# Tuning an antibody against a Halosegnis metal-binding protein

The target is a metal-binding protein from Halosegnis, possibly a single domain of it.

Target sequence: MRKQELLHVHALLAAVEQFCETTLDTEVDTETYERLRVRPNSIHASKRSHEDAVFALARALDESVTEPSASESVESTTELTAD

Starting antibody Fv, with heavy (H:) and light (L:) chains each numbered sequentially: VH: QVQLPESGPRLVKPSETLSLTCSVSGEPISSEDYSWTWIRQHPGKGLEWIGNIFDDGETFYSPSLKTRLTISIDTSKNQFYLRLNSATAADTAVYYCARERIPSLEQLNAIYGMSVWGQGTTVTVSS VL: DIVMTQSPLSLPVTPGEPASISCRSSQSLEDKYGNVDLDWYLQKPGQSPQLLIYLLSNRASGVPDRFSGSGSGTYFTLKISRVEAEDVGVYYCMQSSGLPWTFGQGTKVEIK

Structure prediction before any mutation:
Amino acid sequence: MRKQELLHVHALLAAVEQFCETTLDTEVDTETYERLRVRPNSIHASKRSHEDAVFALARALDESVTEPSASESVESTTELTAD
Amino acid sequence: QVQLPESGPRLVKPSETLSLTCSVSGEPISSEDYSWTWIRQHPGKGLEWIGNIFDDGETFYSPSLKTRLTISIDTSKNQFYLRLNSATAADTAVYYCARERIPSLEQLNAIYGMSVWGQGTTVTVSS
Amino acid sequence: DIVMTQSPLSLPVTPGEPASISCRSSQSLEDKYGNVDLDWYLQKPGQSPQLLIYLLSNRASGVPDRFSGSGSGTYFTLKISRVEAEDVGVYYCMQSSGLPWTFGQGTKVEIK
Repeated sequence: MRKQELLHVHALLAAVEQFCETTLDTEVDTETYERLRVRPNSIHASKRSHEDAVFALARALDESVTEPSASESVESTTELTAD
Repeated sequence: QVQLPESGPRLVKPSETLSLTCSVSGEPISSEDYSWTWIRQHPGKGLEWIGNIFDDGETFYSPSLKTRLTISIDTSKNQFYLRLNSATAADTAVYYCARERIPSLEQLNAIYGMSVWGQGTTVTVSS
Repeated sequence: DIVMTQSPLSLPVTPGEPASISCRSSQSLEDKYGNVDLDWYLQKPGQSPQLLIYLLSNRASGVPDRFSGSGSGTYFTLKISRVEAEDVGVYYCMQSSGLPWTFGQGTKVEIK
């Protein structure tokens, strides 16, 4: 994937994360994404850094959607920490 | 021990090309966990970032220098290079190379930043 | 360019006493998650710069716990809880939030 296309995917996933939290009131565990310290506008970051960030966001979003609708109260830890 | 000695001509004439080599020892330069950086320090002044390069050849340059600047990497020689065309007296400085650790999914808890520096080499641009 | 402004530029200190250096950026270095791309470097007399603090508050390997970094937004502080003679040199803050990466002008710490 070209870097420019990757940056668009990164920006899209960041927007989806924001939509989940603000509109759907769904908690997304973004700890791994935060620690990578790469954002869609990080022009100084390598293509590989943006790939890692995209993977971290995609995984966080996937886990927030695949948990039972009790994501607001669940104690299950079989995969990741509850929201 | 990782070391980053800088080398190249110490005297460069105006309008000629300033060329420096950073030789990396103690680890392979081909690691995707690092970026390789040039920094300079003008006489009696502070530090100025010049640019950096990744193992795949991707570069980021200071906007004020980018029209004259090329940074390149040779993973087979374990070296990276600085080339600054059309040198002027304003390019007189001590030049450092440095290694920066970048975050990755594999090691989120590493020490980041420019933790390894060369000893510096003075380049004078004068006729 | 993000301008980094250090204060003071010269800091005479007495060994055993605390010291504090401030660094101000011309725009916020903080992302929406509270992360700050700010490092501190020390250049001892006759030496290359060395990393002291990375990502606002994390000490680099071998850096004594008397050094601490803090701050938010556009204002950042490096503190030395008890200055020792080996702490003399020029301290630089640096931001890596935007290109070009920029340093403060340096704070020269010396024993009075």

All structures and binding effects here are computed, and only experiments could confirm them.

## Round 1

What happens with arginine in place of H:Tyr112 and tyrosine in place of L:Leu99?

Result: The pair ranks better and becomes the baseline. In CDR-H3, H:Tyr112 had no stable partner, whereas the longer arginine hydrogen-bonds to the backbone of target Arg35. In CDR-L3, L:Tyr99 keeps the leucine's contact with target His44 but leaves Ile43. H:Asp33 also gains a salt bridge to Arg48. Either replacement could be responsible.

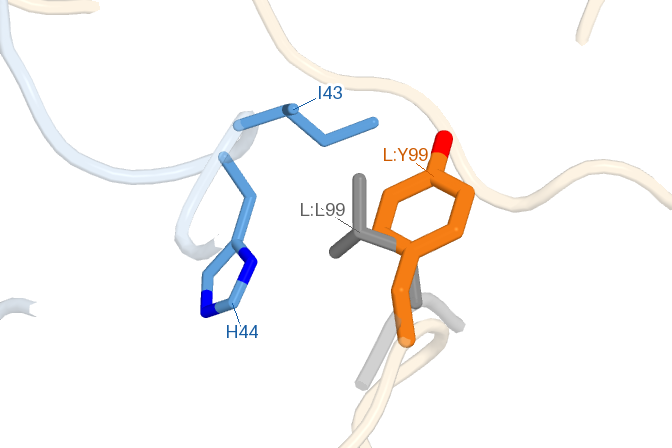
Tyrosine (orange) in place of L:Leu99 (gray), with target Ile43 and His44 (blue). Dashes in these pictures mark polar contacts in a single prediction; the text counts only contacts that most of the models share.

## Round 2

How does the design fare with tryptophan in place of H:Phe60 and tyrosine in place of H:Ser104?

Result: Predicted binding is weaker, so the baseline stays. In CDR-H2, H:Trp60 still covers target Ile43 and His44 and adds a hydrogen bond to the His44 backbone. H:Tyr104 leans on Arg48, which serine only grazed. However, H:Pro103 loses its backbone hydrogen bond to Arg48, perhaps a cost of the added bulk.

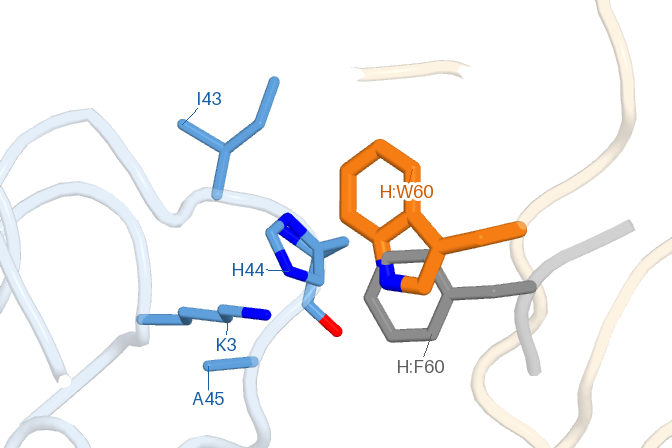
Tryptophan in place of H:Phe60, with target Lys3, Ile43, His44 and Ala45.

## Round 3

What does histidine in place of H:Phe54 do?

Result: It ranks worse and is dropped. This CDR-H2 phenylalanine rests against target Ala45 and Ser46. Histidine keeps Ser46 and hydrogen-bonds to the His44 backbone, but gives up Ala45. Nonpolar cover may be worth more here than an extra polar bond.

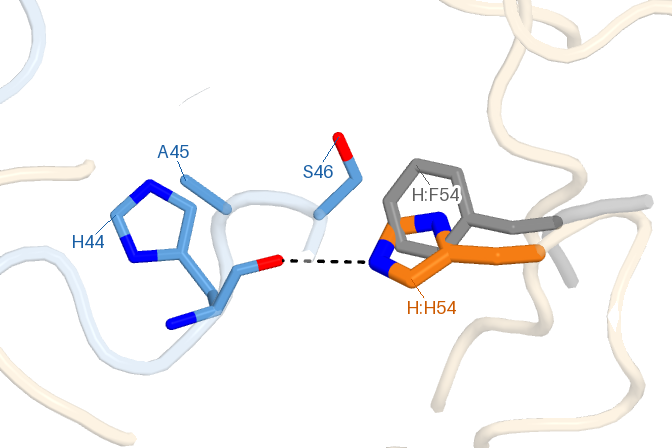
Histidine in place of H:Phe54, with target His44, Ala45 and Ser46.

## Round 4

What follows from glutamate in place of H:Ile102?

Result: The modelled interaction gets stronger, and this becomes the baseline. Isoleucine only skimmed target Ser46, Arg48 and Ser49. Glutamate hydrogen-bonds to both serines and to the Ser46 backbone, so its carboxylate appears well matched to these donors. Nearby, H:Pro103 gains contact with Val38 and a backbone bond to Ser49, while H:Arg112 bonds to the Leu36 backbone.

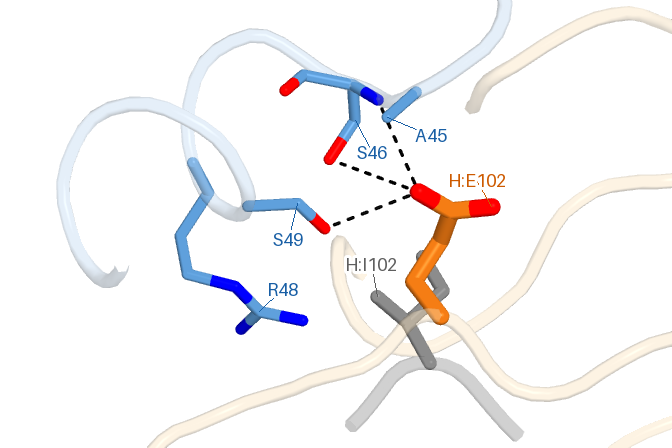
Glutamate in place of H:Ile102, with target Ala45, Ser46, Arg48 and Ser49.

## Round 5

How about tyrosine in place of H:Phe54 with aspartate in place of H:Pro103?

Result: The pair is predicted to destabilize the complex greatly and is discarded. H:Tyr54 adds hydrogen bonds to the backbone of target His44 and Ala45. H:Asp103 forms a salt bridge with Arg37 but loses the proline's Val38 contact and Arg48 backbone bond. Hydrogen bonds from H:Asn109 and H:Arg112 to Arg35, and from L:Val36 to Arg37, also disappear. The new polar contacts seem to come at the expense of an established network.

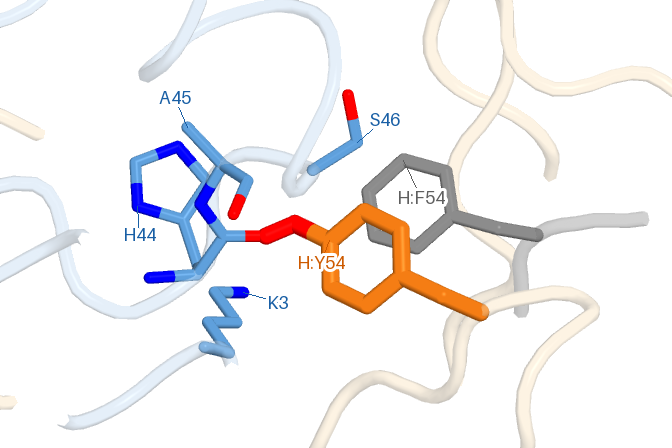
Tyrosine in place of H:Phe54, with target Lys3, His44, Ala45 and Ser46.

## Round 6

What is the effect of phenylalanine in place of L:Trp101?

Result: The ranking is about the same, and the baseline is kept. Either ring at this CDR-L3 position lies against target His44, so the smaller one appears sufficient.

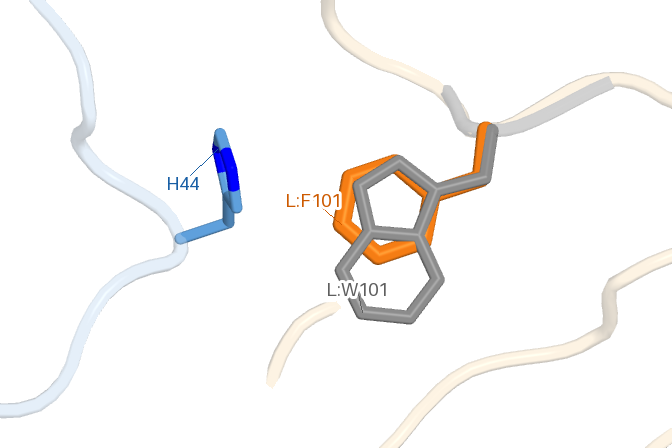
Phenylalanine in place of L:Trp101, with target His44.

## Round 7

What comes of leucine in place of H:Glu58?

Result: Predicted binding hardly changes, so glutamate stays. Leucine gives up this CDR-H2 position's salt bridge to target Lys3 and touches Lys47 instead. The bridge seems dispensable, or else the new contact offsets its loss.

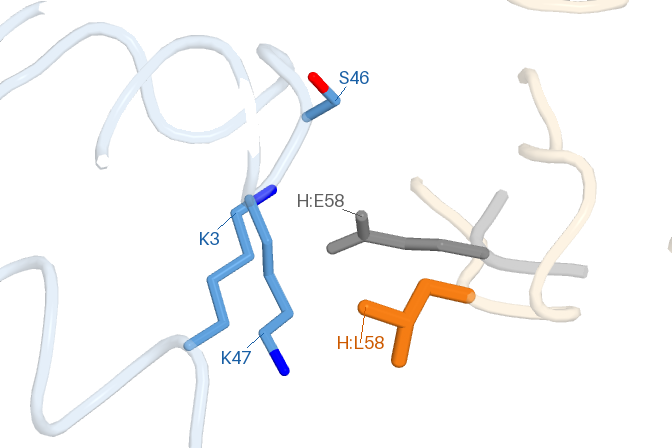
Leucine in place of H:Glu58, with target Lys3, Ser46 and Lys47.

## Round 8

Where does glycine in place of H:Glu102 leave the design?

Result: The modelled interaction gets much weaker, and glutamate is retained. With no side chain, glycine loses the hydrogen bonds to target Ser46 and Ser49. H:Glu32 also loses close contact with Arg48, and H:Phe54 with Ala45. Together with round 4, this points to the glutamate as an anchor.

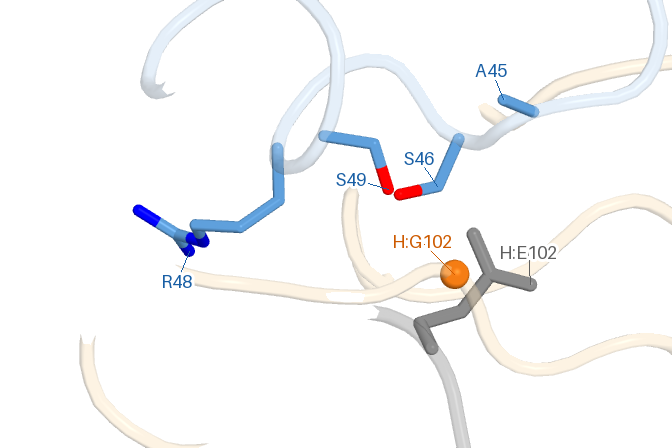
Glycine in place of H:Glu102, with target Ala45, Ser46, Arg48 and Ser49.

## Round 9

What happens with serine in place of H:Phe54 and isoleucine in place of L:Leu55?

Result: The design ranks far worse and is set aside. The small serine loses target Ala45 and Ser46, and the salt bridge from H:Asp33 to Arg48 goes too. In CDR-L2, isoleucine meets Arg37 as leucine did. The lost cover at H:54 is the likelier cause, though the pair cannot prove it.

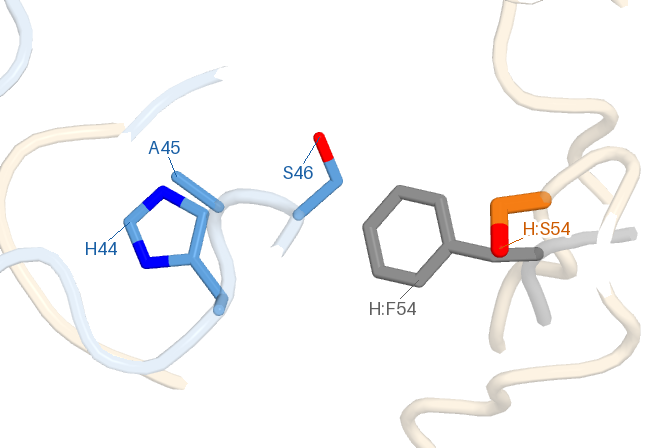
Serine in place of H:Phe54, with target His44, Ala45 and Ser46.

## Round 10

How does leucine in place of H:Phe54 fare alongside histidine in place of L:Asn35?

Result: The pair is predicted to stabilize the complex and becomes the baseline. Leucine leaves target Ala45 but keeps a nonpolar surface against Ser46. In CDR-L1, histidine preserves the asparagine's contact with Arg37 and extends to Glu34, touching it and forming a hydrogen bond. That reach is a plausible benefit, but neither replacement is tested alone.

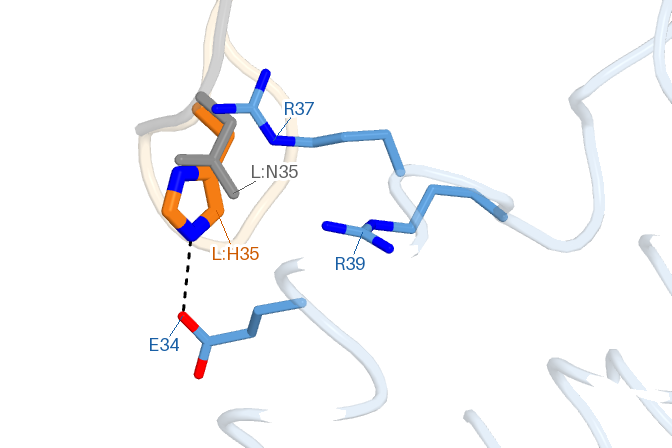
Histidine in place of L:Asn35, with target Glu34, Arg37 and Arg39.

## Round 11

What does aspartate in place of H:Asn109 change?

Result: Predicted binding is essentially level, and the baseline stands. The hydrogen bond to target Arg35 becomes a salt bridge, while H:Leu105 loses contact with Leu36. That loss, or the cost of stripping water from a charge, may cancel any gain.

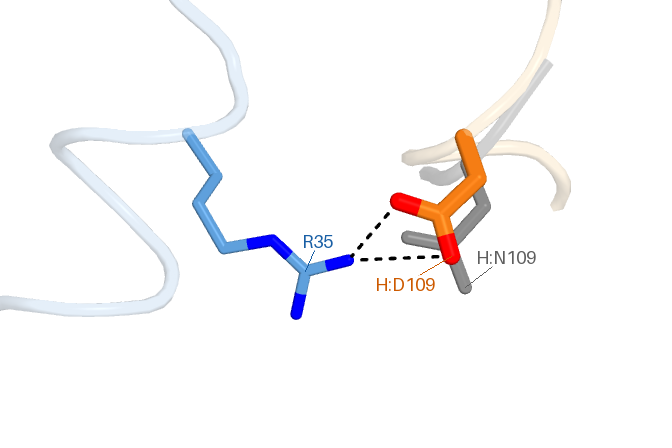
Aspartate in place of H:Asn109, with target Arg35.

## Round 12

What about glutamine in place of H:Glu58 and serine in place of L:Val36?

Result: The design ranks about the same, and neither is adopted. Glutamine trades the salt bridge to target Lys3 for a hydrogen bond, again suggesting that charge is optional there. L:36 binds Arg37 through its backbone, which serine can do as well as valine.

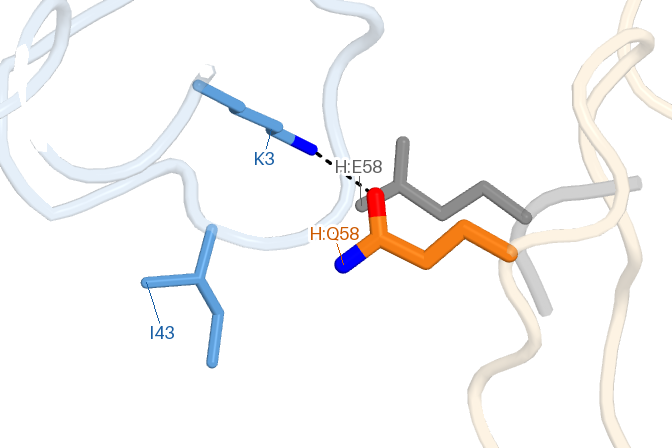
Glutamine in place of H:Glu58, with target Lys3 and Ile43.

## Round 13

What follows from glycine in place of H:Pro103 and tyrosine in place of H:Leu108?

Result: Predicted binding is much weaker, so both are dropped. Glycine keeps the backbone bond to target Arg48 but loses Leu36, Val38 and Ser49. Tyrosine stays against Arg35 but lets go of Leu36. Both withdraw from the same hydrophobic residue, which may explain the size of the loss.

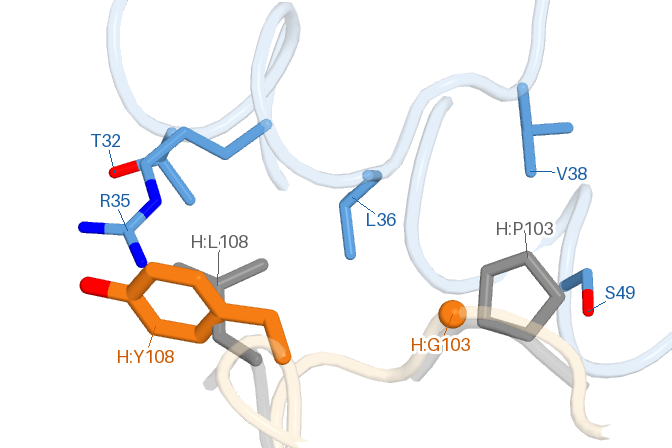
Glycine in place of H:Pro103 and tyrosine in place of H:Leu108, with target Thr32, Arg35, Leu36, Val38 and Ser49.

## Round 14

How does the complex respond to threonine in place of H:Phe60 and histidine in place of H:Ser104?

Result: The modelled interaction is little changed, and the baseline remains. Threonine still touches target Ile43 and His44. Histidine, unlike serine, settles against Arg48 and hydrogen-bonds to Asp52, but Arg48 loses its salt bridge with H:Glu32 and its backbone bond with H:Pro103. Gains and losses may balance.

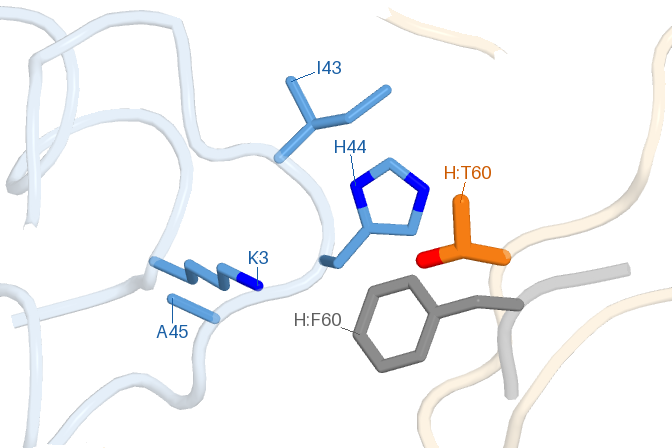
Threonine in place of H:Phe60, with target Lys3, Ile43, His44 and Ala45.

## Round 15

What is the effect of tyrosine in place of L:His35 with phenylalanine in place of L:Trp101?

Result: The ranking holds about steady, leaving the baseline as it is. Tyrosine reproduces the histidine's contacts with target Glu34 and Arg37, including the Glu34 hydrogen bond. Phenylalanine stays against His44 but cannot make the hydrogen bond that tryptophan now forms there, apparently at little cost.

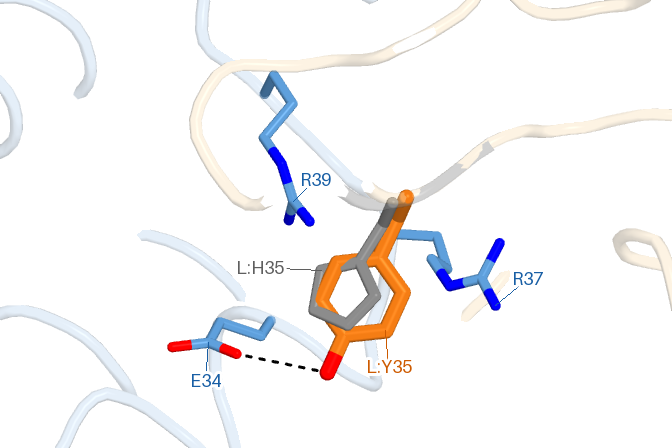
Tyrosine in place of L:His35, with target Glu34, Arg37 and Arg39.

## Round 16

What comes of proline in place of H:Ser104 and alanine in place of L:Leu55?

Result: A large destabilization of the complex is predicted, and the pair is discarded. Proline makes no lasting contact, and alanine scarcely reaches target Arg37, which leucine covered. The antibody shifts, with H:Glu32 losing contacts to Arg48 and H:Leu54 moving from Ser46 to Lys3. Either a constrained CDR-H3 backbone or lost support for Arg37 could be responsible.

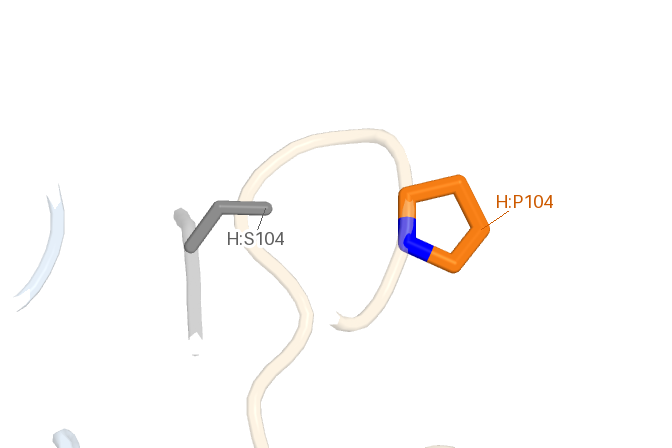
Proline in place of H:Ser104, with the old binder laid onto the new pose and no target residue near enough to draw.

## Round 17

What happens with glycine in place of H:Pro103 and serine in place of L:Gly98?

Result: The design ranks about the same, and neither is kept. Glycine again retains only its backbone bond to target Arg48. In CDR-L3, L:Gly98 merely brushed His44, and serine finds no steady partner. Since H:Gly103 is tolerated here, the loss in round 13 probably reflects H:Tyr108, alone or combined with the glycine.

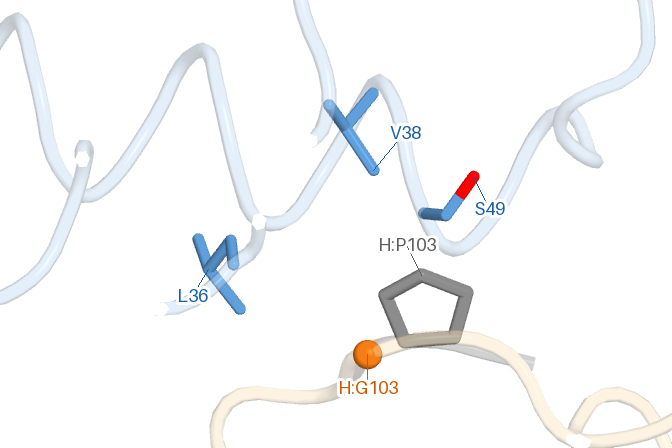
Glycine in place of H:Pro103, with target Leu36, Val38 and Ser49.

## What this target wants from a binder

The best design is the round 10 baseline, which carries H:Leu54, H:Glu102, H:Arg112, L:His35 and L:Tyr99. It ranks far better than the start, and its interface is predicted with confidence.

Final sequence: VH: QVQLPESGPRLVKPSETLSLTCSVSGEPISSEDYSWTWIRQHPGKGLEWIGNILDDGETFYSPSLKTRLTISIDTSKNQFYLRLNSATAADTAVYYCAREREPSLEQLNAIRGMSVWGQGTTVTVSS VL: DIVMTQSPLSLPVTPGEPASISCRSSQSLEDKYGHVDLDWYLQKPGQSPQLLIYLLSNRASGVPDRFSGSGSGTYFTLKISRVEAEDVGVYYCMQSSGYPWTFGQGTKVEIK

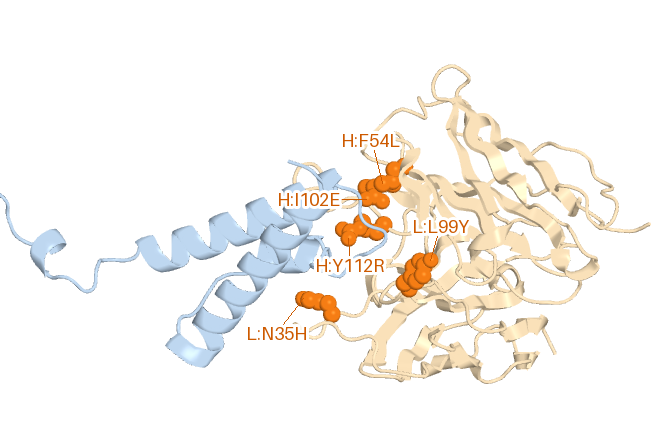
The whole final complex, with the target pale blue, the binder pale orange and side chains that differ from the start as orange spheres.

The predictions most clearly favor glutamate at H:102, accepting hydrogen bonds from target Ser46 and Ser49. Around it, they favor keeping the acidic partners of the target's arginines: H:Glu32 and H:Asp33 for Arg48, L:Asp37 for Arg37 and L:Asp31 for Arg39, although these are never varied.

Nonpolar cover appears to suit H:54 against Ser46, H:105 and H:108 against Leu36, and L:55 against Arg37, with leucine serving at each. Arginine at H:112 reaching the target backbone, tyrosine at L:99 beside His44, and a hydrogen-bonding ring at L:35 facing Glu34 also fit, though their evidence comes from paired replacements. H:58, H:109 and L:101 tolerate the alternatives tried.

The predictions argue against glycine at H:102 and histidine at H:54. Less certainly, they disfavor serine or tyrosine at H:54, aspartate at H:103, proline at H:104, tyrosine at H:108 and alanine at L:55. Above all, they discourage adding a hydrogen bond or salt bridge at the expense of the contacts already holding Arg35 through Val38 and His44 through Ser49.